Q: The target is replication factor A protein 3 from Mucoromycotina.

Target sequence: MEKPTARINSALREKFVGQTVRVSGKMISLSGNTAVVESTDNGQILVHLNGESQWGTDYIEVIGQVEPDFTLKEFKTTNLGNDFNLELANKVVEYSQKCPDMFF

Starting minibinder: MAKRYAFLSVEEIKKLGDVREYEEDDYRIFVFKVKDGDAEYNFLKIFDKKNDRLIMSARFVRRDDGVKSYSLARRISKGVAEFIEDVN

Predicted starting complex, target first:
Amino acid sequence: MEKPTARINSALREKFVGQTVRVSGKMISLSGNTAVVESTDNGQILVHLNGESQWGTDYIEVIGQVEPDFTLKEFKTTNLGNDFNLELANKVVEYSQKCPDMFF
Amino acid sequence: MAKRYAFLSVEEIKKLGDVREYEEDDYRIFVFKVKDGDAEYNFLKIFDKKNDRLIMSARFVRRDDGVKSYSLARRISKGVAEFIEDVN
Repeated sequence: MEKPTARINSALREKFVGQTVRVSGKMISLSGNTAVVESTDNGQILVHLNGESQWGTDYIEVIGQVEPDFTLKEFKTTNLGNDFNLELANKVVEYSQKCPDMFF
Repeated sequence: MAKRYAFLSVEEIKKLGDVREYEEDDYRIFVFKVKDGDAEYNFLKIFDKKNDRLIMSARFVRRDDGVKSYSLARRISKGVAEFIEDVN
């Protein structure tokens, strides 16, 4: 049975190494082939860019694979606009973990 | 189908059976499942506790044929929600 693409934050990366995940966050920096994203729990995540996505707003959702060093390998990025509530999005992460029968 | 559940009020959600309810300092959270045809819709909805307005909703859809999707709808501005949805 294939696992769904879980929505996680920076603290959860350890549990999801090797899996494709969704991370919402704030773009902190974008440089060369990498970006730094402040996740919904305020932890910073280094993202290895795929070279095709357009990081055009302050808030973004990254779909990517968690690497053994806890960086993300980007598959796709979606722009979330310039006004997004990280605290609320982190509640989605927290409560989805409390209800794994419904979200995993 | 999923659109009819996008804007449920707190009162409407409480009338559904089998709803998990959580309360935080400023938020009321509901987690519930709707089975409709060959799809199972799992919702996580966050309301502002002070005014009981919907401010965030996550939807996970699992279909009988194995297709899955996850969407995140955020803050309703003047009654309009935006959905972000992908299909695995």

A: All structures and binding effects here are model predictions, so experiments might show something different.

Q: What happens with Glu24Ala and Phe60Glu in the binder?

A: The predicted effect is neutral, so the starting sequence remains the working design. In a loop, Ala24 still touches target Tyr95 but gives up the glutamate's hydrogen bond to it and salt bridge to Lys91. It also removes a negative charge near target Glu94, which may compensate. On strand 4, position 60 trades target Phe103 for Pro4.

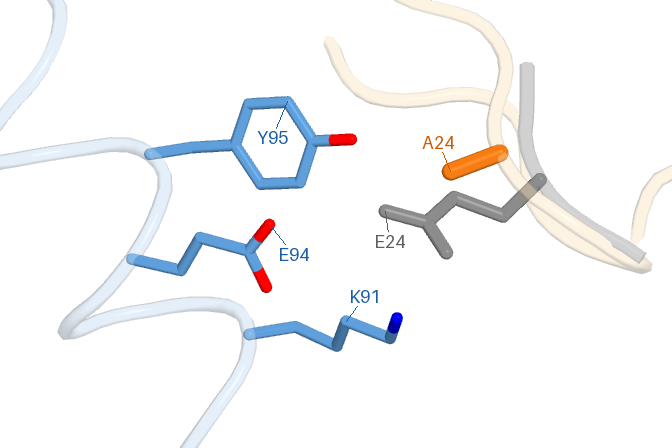
Glu24Ala, with the old side chain in gray, the new one in orange, and target Lys91, Glu94 and Tyr95 in blue. In every panel, a dashed line is a polar contact in that particular model; the text goes by what most predictions agree on, which may be fewer bonds.

Q: What about Met56Ile alone?

A: Its predicted effect is negative. Met56, on strand 4, lies against Leu88, Ala89 and Val92 of a target helix. Isoleucine misses Ala89, the binder shifts, and the salt bridge from binder Asp86 to target Arg22 disappears. Flexible methionine may fit this surface better than a branched side chain.

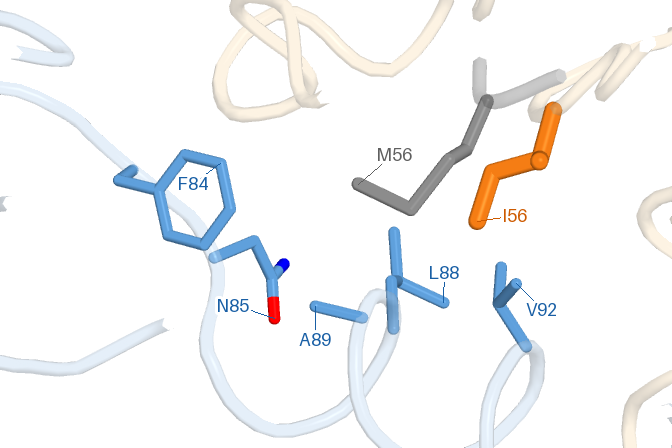
Met56Ile beside target Leu88, Ala89 and Val92.

Q: And a larger residue there, Met56Tyr?

A: That is also negative in the prediction. Tyrosine likewise keeps target Leu88 and Val92 and loses Ala89, suggesting that extra size cannot replace methionine's shape. Met56 stays.

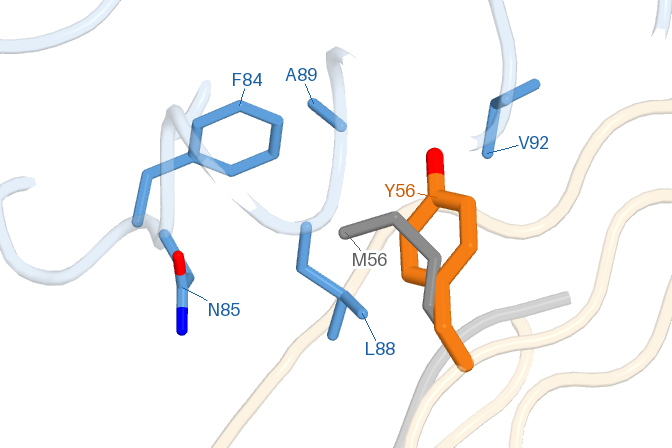
Met56Tyr with target Leu88, Ala89 and Val92.

Q: How do Tyr22Leu and Asn88Ser fare?

A: They have a strongly negative predicted effect. The Tyr22 ring on strand 1 rests on target Tyr95 and Cys99, which leucine only grazes. At the binder's end, Ser88 loses asparagine's hydrogen bond to target Thr5. Both edges of the interface seem to loosen, and either mutation could be responsible.

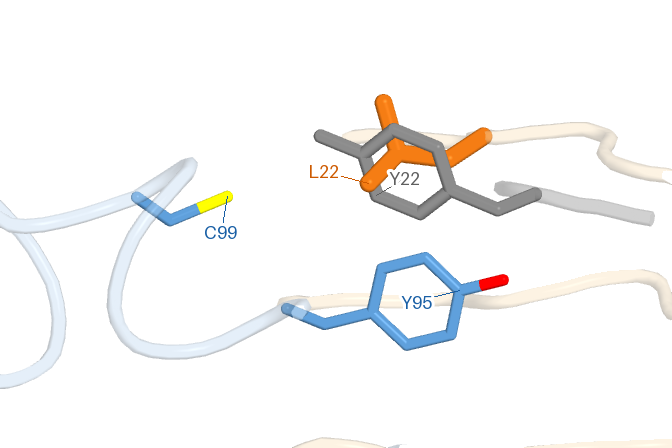
Tyr22Leu near target Tyr95 and Cys99.

Q: What comes of Ile46Phe with Arg74Leu?

A: The predicted effect is negative. On strand 3, position 46 keeps target Lys91 but exchanges Leu88 for Tyr95. On strand 5, Leu74 still meets target Phe84 but cannot make arginine's hydrogen bond to the Leu80 backbone. The binder also moves, so the cost cannot be assigned to one contact.

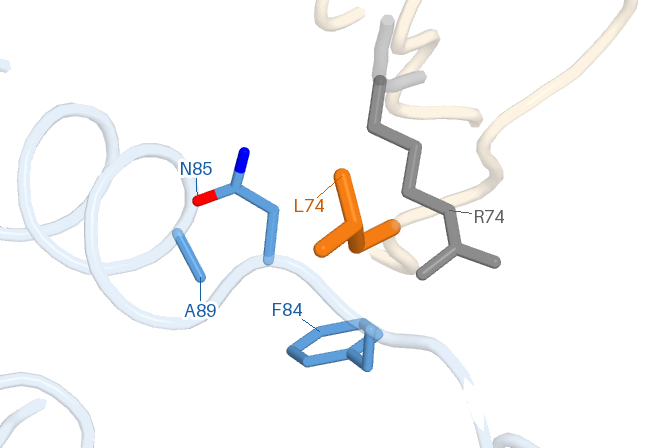
Arg74Leu near target Phe84, Asn85 and Ala89, with the old binder laid onto the new pose.

Q: And Leu44Gln with Arg74Thr?

A: Predicted binding is essentially unchanged, and neither is kept. Gln44, on strand 3, preserves leucine's contacts with target Val92, Tyr95 and Phe103 and adds a hydrogen bond to the Val92 backbone, which may make its polarity tolerable. Thr74 keeps target Phe84 but loses the bond to Leu80. As the pose shifts, binder Lys68 gains a salt bridge to target Glu2.

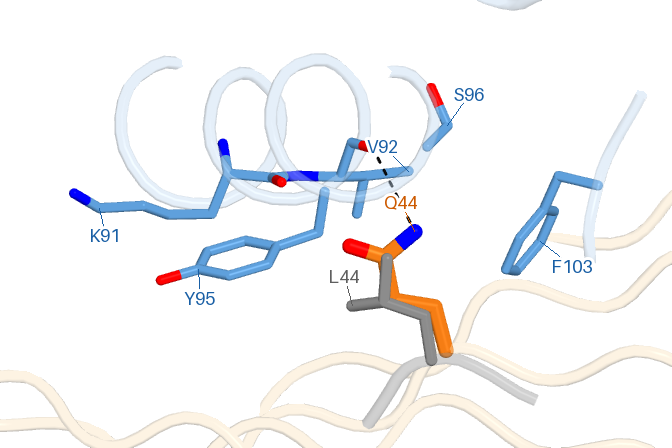
Leu44Gln among target Val92, Tyr95 and Phe103.

Q: What if strand 5 takes Leu72Glu and Arg74Glu?

A: The prediction is neutral again, so the working design stands. Neither glutamate holds a lasting contact, whereas the old pair reached target Arg7, Leu80 and Phe84. The binder resettles with its Arg59 backbone and Phe60 against target Arg7, perhaps offsetting those losses.

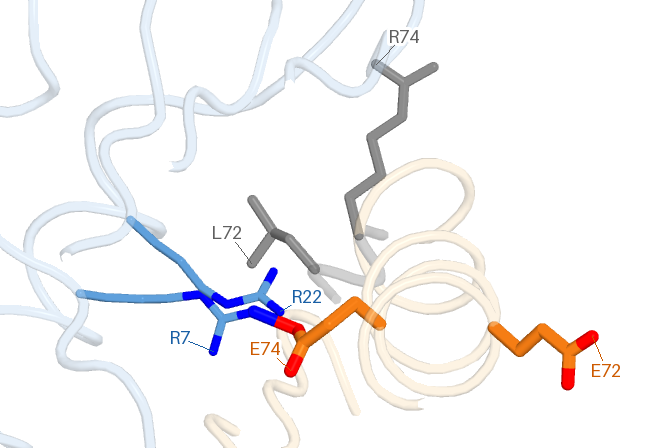
Leu72Glu and Arg74Glu with target Arg7 and Arg22, the old binder superimposed on the new pose.

Q: How does a design with Val31Phe and Met56Val do?

A: This pair is predicted to have a negative effect. Phe31, on strand 2, adds target Tyr95 to valine's Cys99, Met102 and Phe103, but Val56 reaches only Leu88. The pose changes, and binder Glu24 loses its salt bridge to target Lys91. The result fits a preference for Met56, though the new ring may contribute.

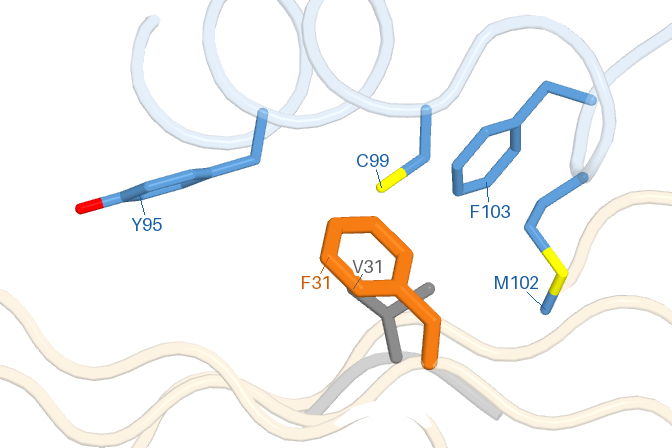
Val31Phe against target Tyr95, Cys99, Met102 and Phe103.

Q: What about Asp26Lys and Ile55Val?

A: The predicted effect is positive, and both enter the working design. Loop position 26 has no stable target contact before or after, and Val55 on strand 4 touches target Leu88 as isoleucine does. Binder Ile84 gains target Thr78, while binder Met56 loses Ala89, so that contact is apparently dispensable. These small changes do not explain the gain.

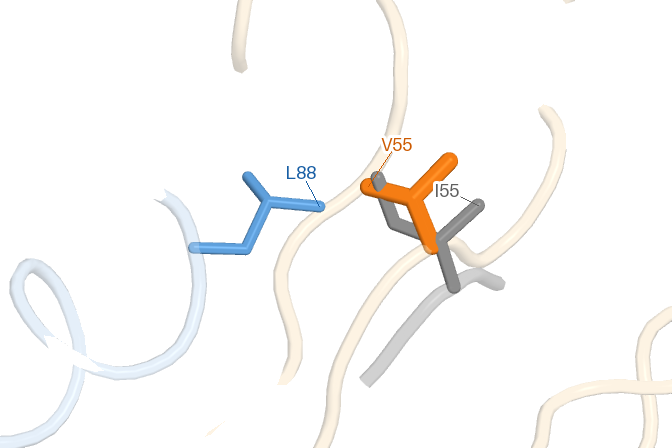
Ile55Val next to target Leu88.

Q: What do Phe43Tyr and Ile46Phe do on strand 3?

A: They make no clear predicted difference and are left out. Position 43 only brushes target Phe103 with either ring. Phe46 adds target Val92 and Tyr95 to isoleucine's contact with Lys91, so touching more of the helix need not improve a design.

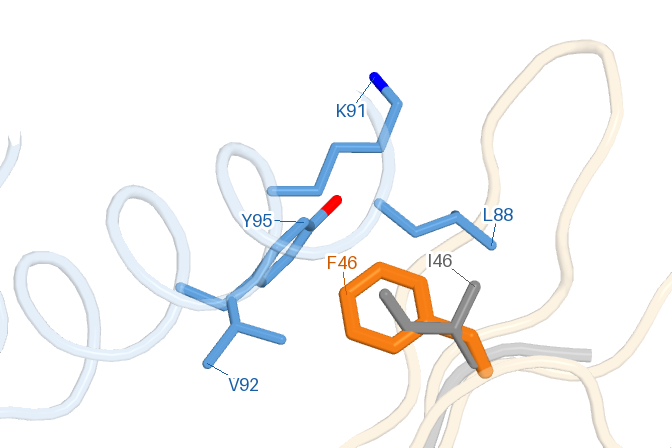
Ile46Phe with target Leu88, Lys91, Val92 and Tyr95.

Q: And the charge reversal Arg62Glu?

A: Its predicted effect is neutral, and arginine stays. In the working design, Arg62 on strand 4 merely skims target Phe104, and glutamate finds no steady partner. Charge probably matters little at such a loosely engaged position.

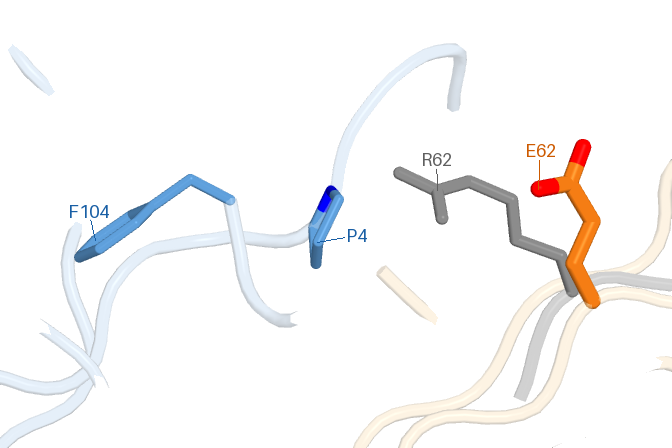
Arg62Glu near target Pro4 and Phe104.

Q: What follows from Glu24Tyr with Leu44Phe?

A: A large negative effect is predicted. Tyr24 hydrogen-bonds to target Glu87 but gives up the salt bridge to Lys91 and the bond to Tyr95. Phe44 keeps leucine's partners and adds target Ser96, yet the binder shifts and its Tyr22 and Val31 leave target Cys99. The ring at 44 may be too bulky, though its effect is not isolated.

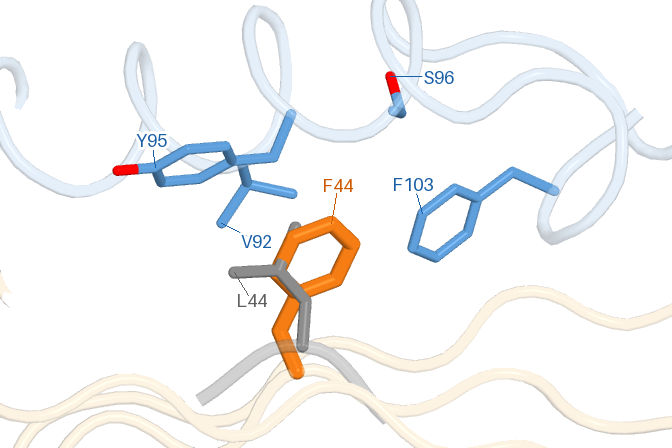
Leu44Phe facing target Val92, Tyr95, Ser96 and Phe103.

Q: How about Ile29Gln?

A: The prediction comes out level, so Ile29 remains. Glutamine on strand 2 still lies against target Tyr95 and adds a hydrogen bond to it, while binder Glu24 loses packing against target Lys91 and Tyr95. The new bond may only repay that loss and the cost of partly burying an amide.

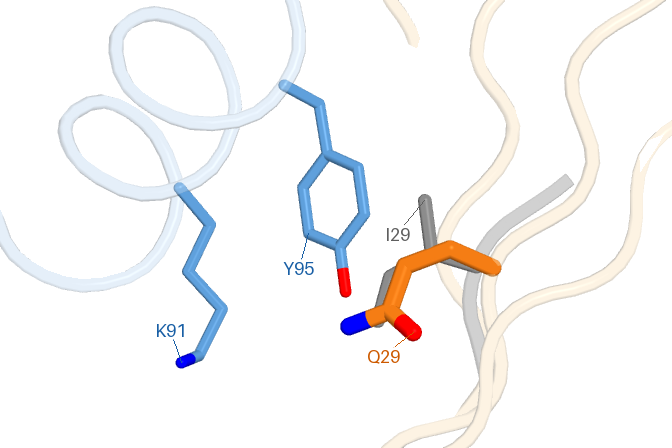
Ile29Gln beside target Lys91 and Tyr95.

Q: What happens with Tyr70His and Asp86Ser?

A: Together they have a positive predicted effect and are carried forward. In the preceding working design, Tyr70 on strand 5 touches target Arg7, Arg22 and Phe103, and its backbone hydrogen-bonds to both arginines. Histidine keeps only the packing against Arg22. On strand 6, Ser86 replaces a salt bridge to target Arg22 with a hydrogen bond and removes a negative charge near target Glu61. Relief of that repulsion could help, but neither mutation is tested alone.

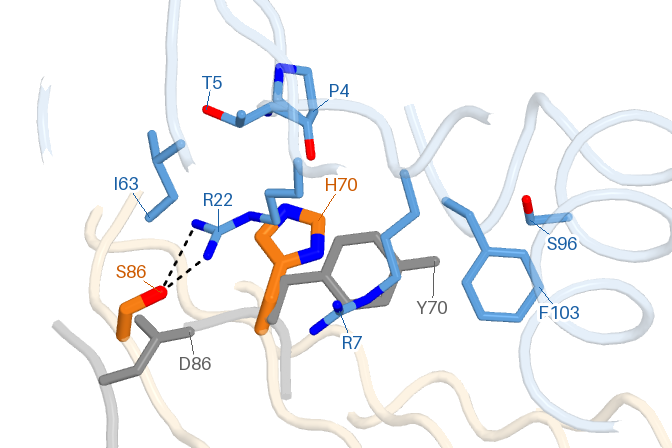
Tyr70His and Asp86Ser with target residues including Arg7, Arg22 and Phe103.

Q: And Leu44Tyr with Val55Ser?

A: The predicted effect is strongly negative. Tyr44 retains target Tyr95 and Ser96 but loses the hydrophobic Val92 and Phe103, while Ser55 hardly reaches Leu88. Binder Val31 also parts from target Phe103. A poorly fitting ring, a polar residue on a greasy patch, or both could account for it.

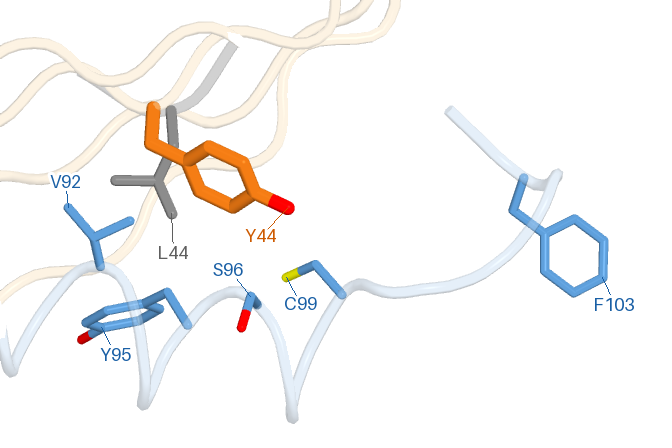
Leu44Tyr with target Val92, Tyr95, Ser96 and Phe103.

Q: What does Ser71Ala do?

A: It is neutral in the prediction and is not adopted. Ser71 on strand 5 has only a glancing contact with target Arg7, and alanine has no persistent one, so the hydroxyl seems to contribute little.

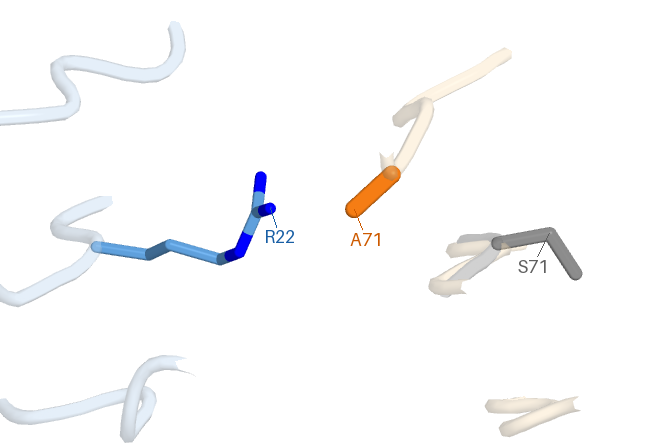
Ser71Ala and target Arg22, with the old binder overlaid on the new pose.

Q: How do Lys68Ile and Val87Pro fare?

A: Their predicted effect is positive, and the working design takes both. On strand 5, Lys68 scarcely meets target Glu2, whereas isoleucine lies along Glu2, Lys3 and Pro4. On strand 6, Val87 only grazes target Arg22, whereas proline hydrogen-bonds to it through its backbone and touches Lys76. Binder Arg62 also engages target Met1 and Glu2. Closer packing on the target's N-terminus and a stiffer binder backbone may both help.

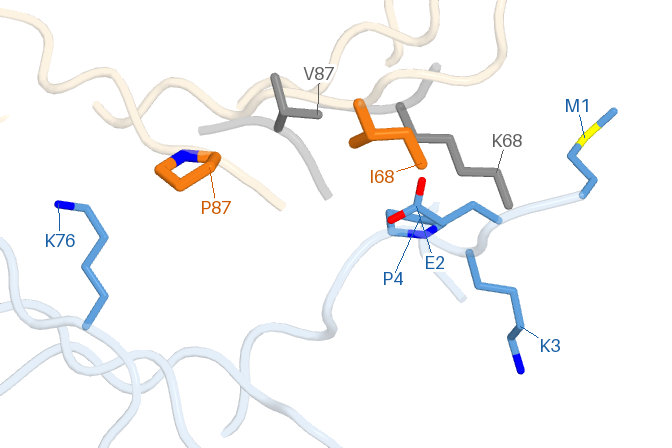
Lys68Ile and Val87Pro with target Met1, Glu2, Lys3, Pro4 and Lys76.

Q: What about Tyr22Phe?

A: A positive effect is predicted, so it joins the working design. Phenylalanine keeps target Tyr95 and Cys99 and adds Lys98, while binder Ile46 regains target Lys91. The ring appears to be the useful part here, and it may settle better without the hydroxyl.

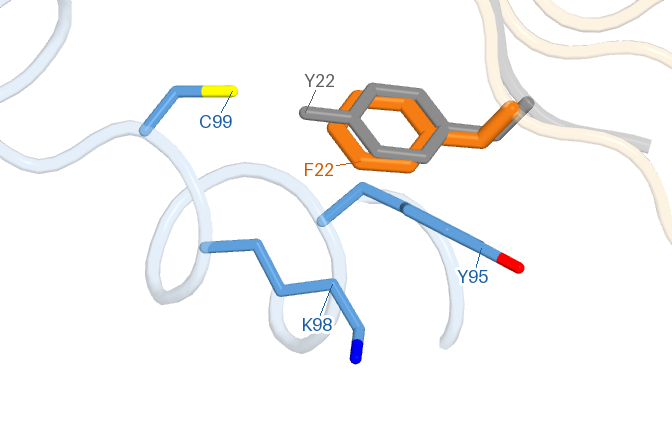
Tyr22Phe against target Tyr95, Lys98 and Cys99.

Q: And Phe60Ile?

A: The predicted effect is neutral, and Phe60 stays. Isoleucine holds target Pro4 and Phe103 but loses Met102, and binder Arg62 comes away from target Met1. As the earlier design with glutamate suggests, this position does not seem to need a ring.

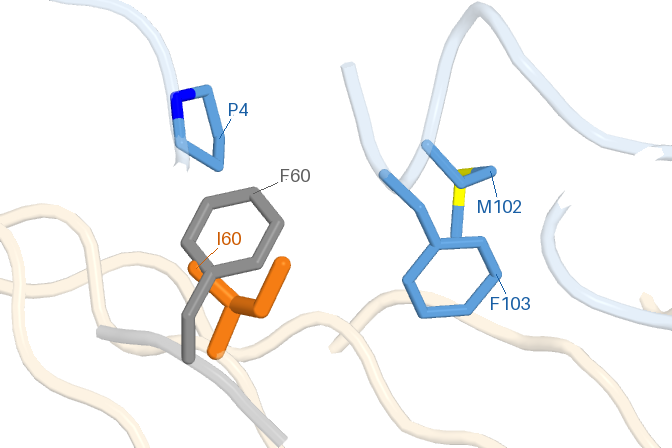
Phe60Ile near target Pro4, Met102 and Phe103.

Q: Which design is best overall?

A: It is the one carrying Tyr22Phe, Asp26Lys, Ile55Val, Lys68Ile, Tyr70His, Asp86Ser and Val87Pro. Against the start, their predicted effect is strongly positive, and the interface is modelled with confidence.

Its sequence: MAKRYAFLSVEEIKKLGDVREFEEDKYRIFVFKVKDGDAEYNFLKIFDKKNDRLVMSARFVRRDDGVISHSLARRISKGVAEFIESPN

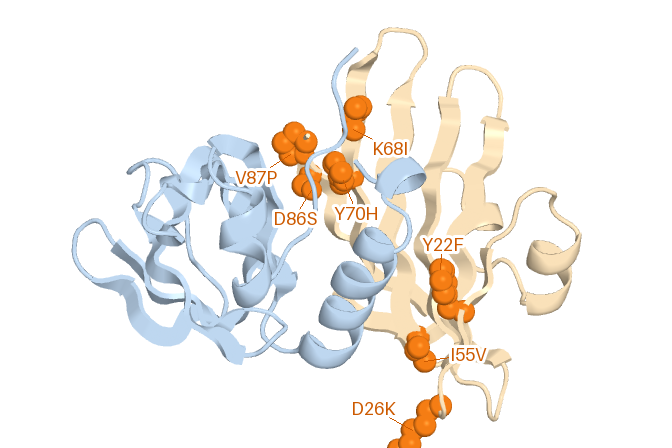
The whole final complex, with the target pale blue, the binder pale orange and side chains that differ from the start as orange spheres.

Q: What does this target want from a binder?

A: The predictions favor a largely hydrophobic sheet laid over target Leu88, Val92, Tyr95, Cys99, Met102 and Phe103. On the binder, single mutations support phenylalanine at 22 and flexible methionine at 56. Around them sit moderately sized aliphatic side chains at 29, 31, 44, 46 and 55, although glutamine is tolerated at 29 or 44, where it finds a hydrogen bond. At the rim, binder Arg20 and Glu24 pair with target Asp101 and Lys91.

Toward the target's N-terminus and Arg22, the favored binder has hydrophobic Ile68, polar His70, small uncharged Ser86 and rigid Pro87. These arrive in pairs, as do Lys26 and Val55, so their separate contributions are uncertain. Binder positions 60, 62, 71 and 72 appear more forgiving.

The predictions argue against branched or aromatic replacements for binder Met56. With less certainty, because each comes with another mutation, they also disfavor aromatic rings at 44, leucine at 22 and serine at 55. Overall, they favor side chains that fit the target's helical surface without adding bulk at the center of the sheet.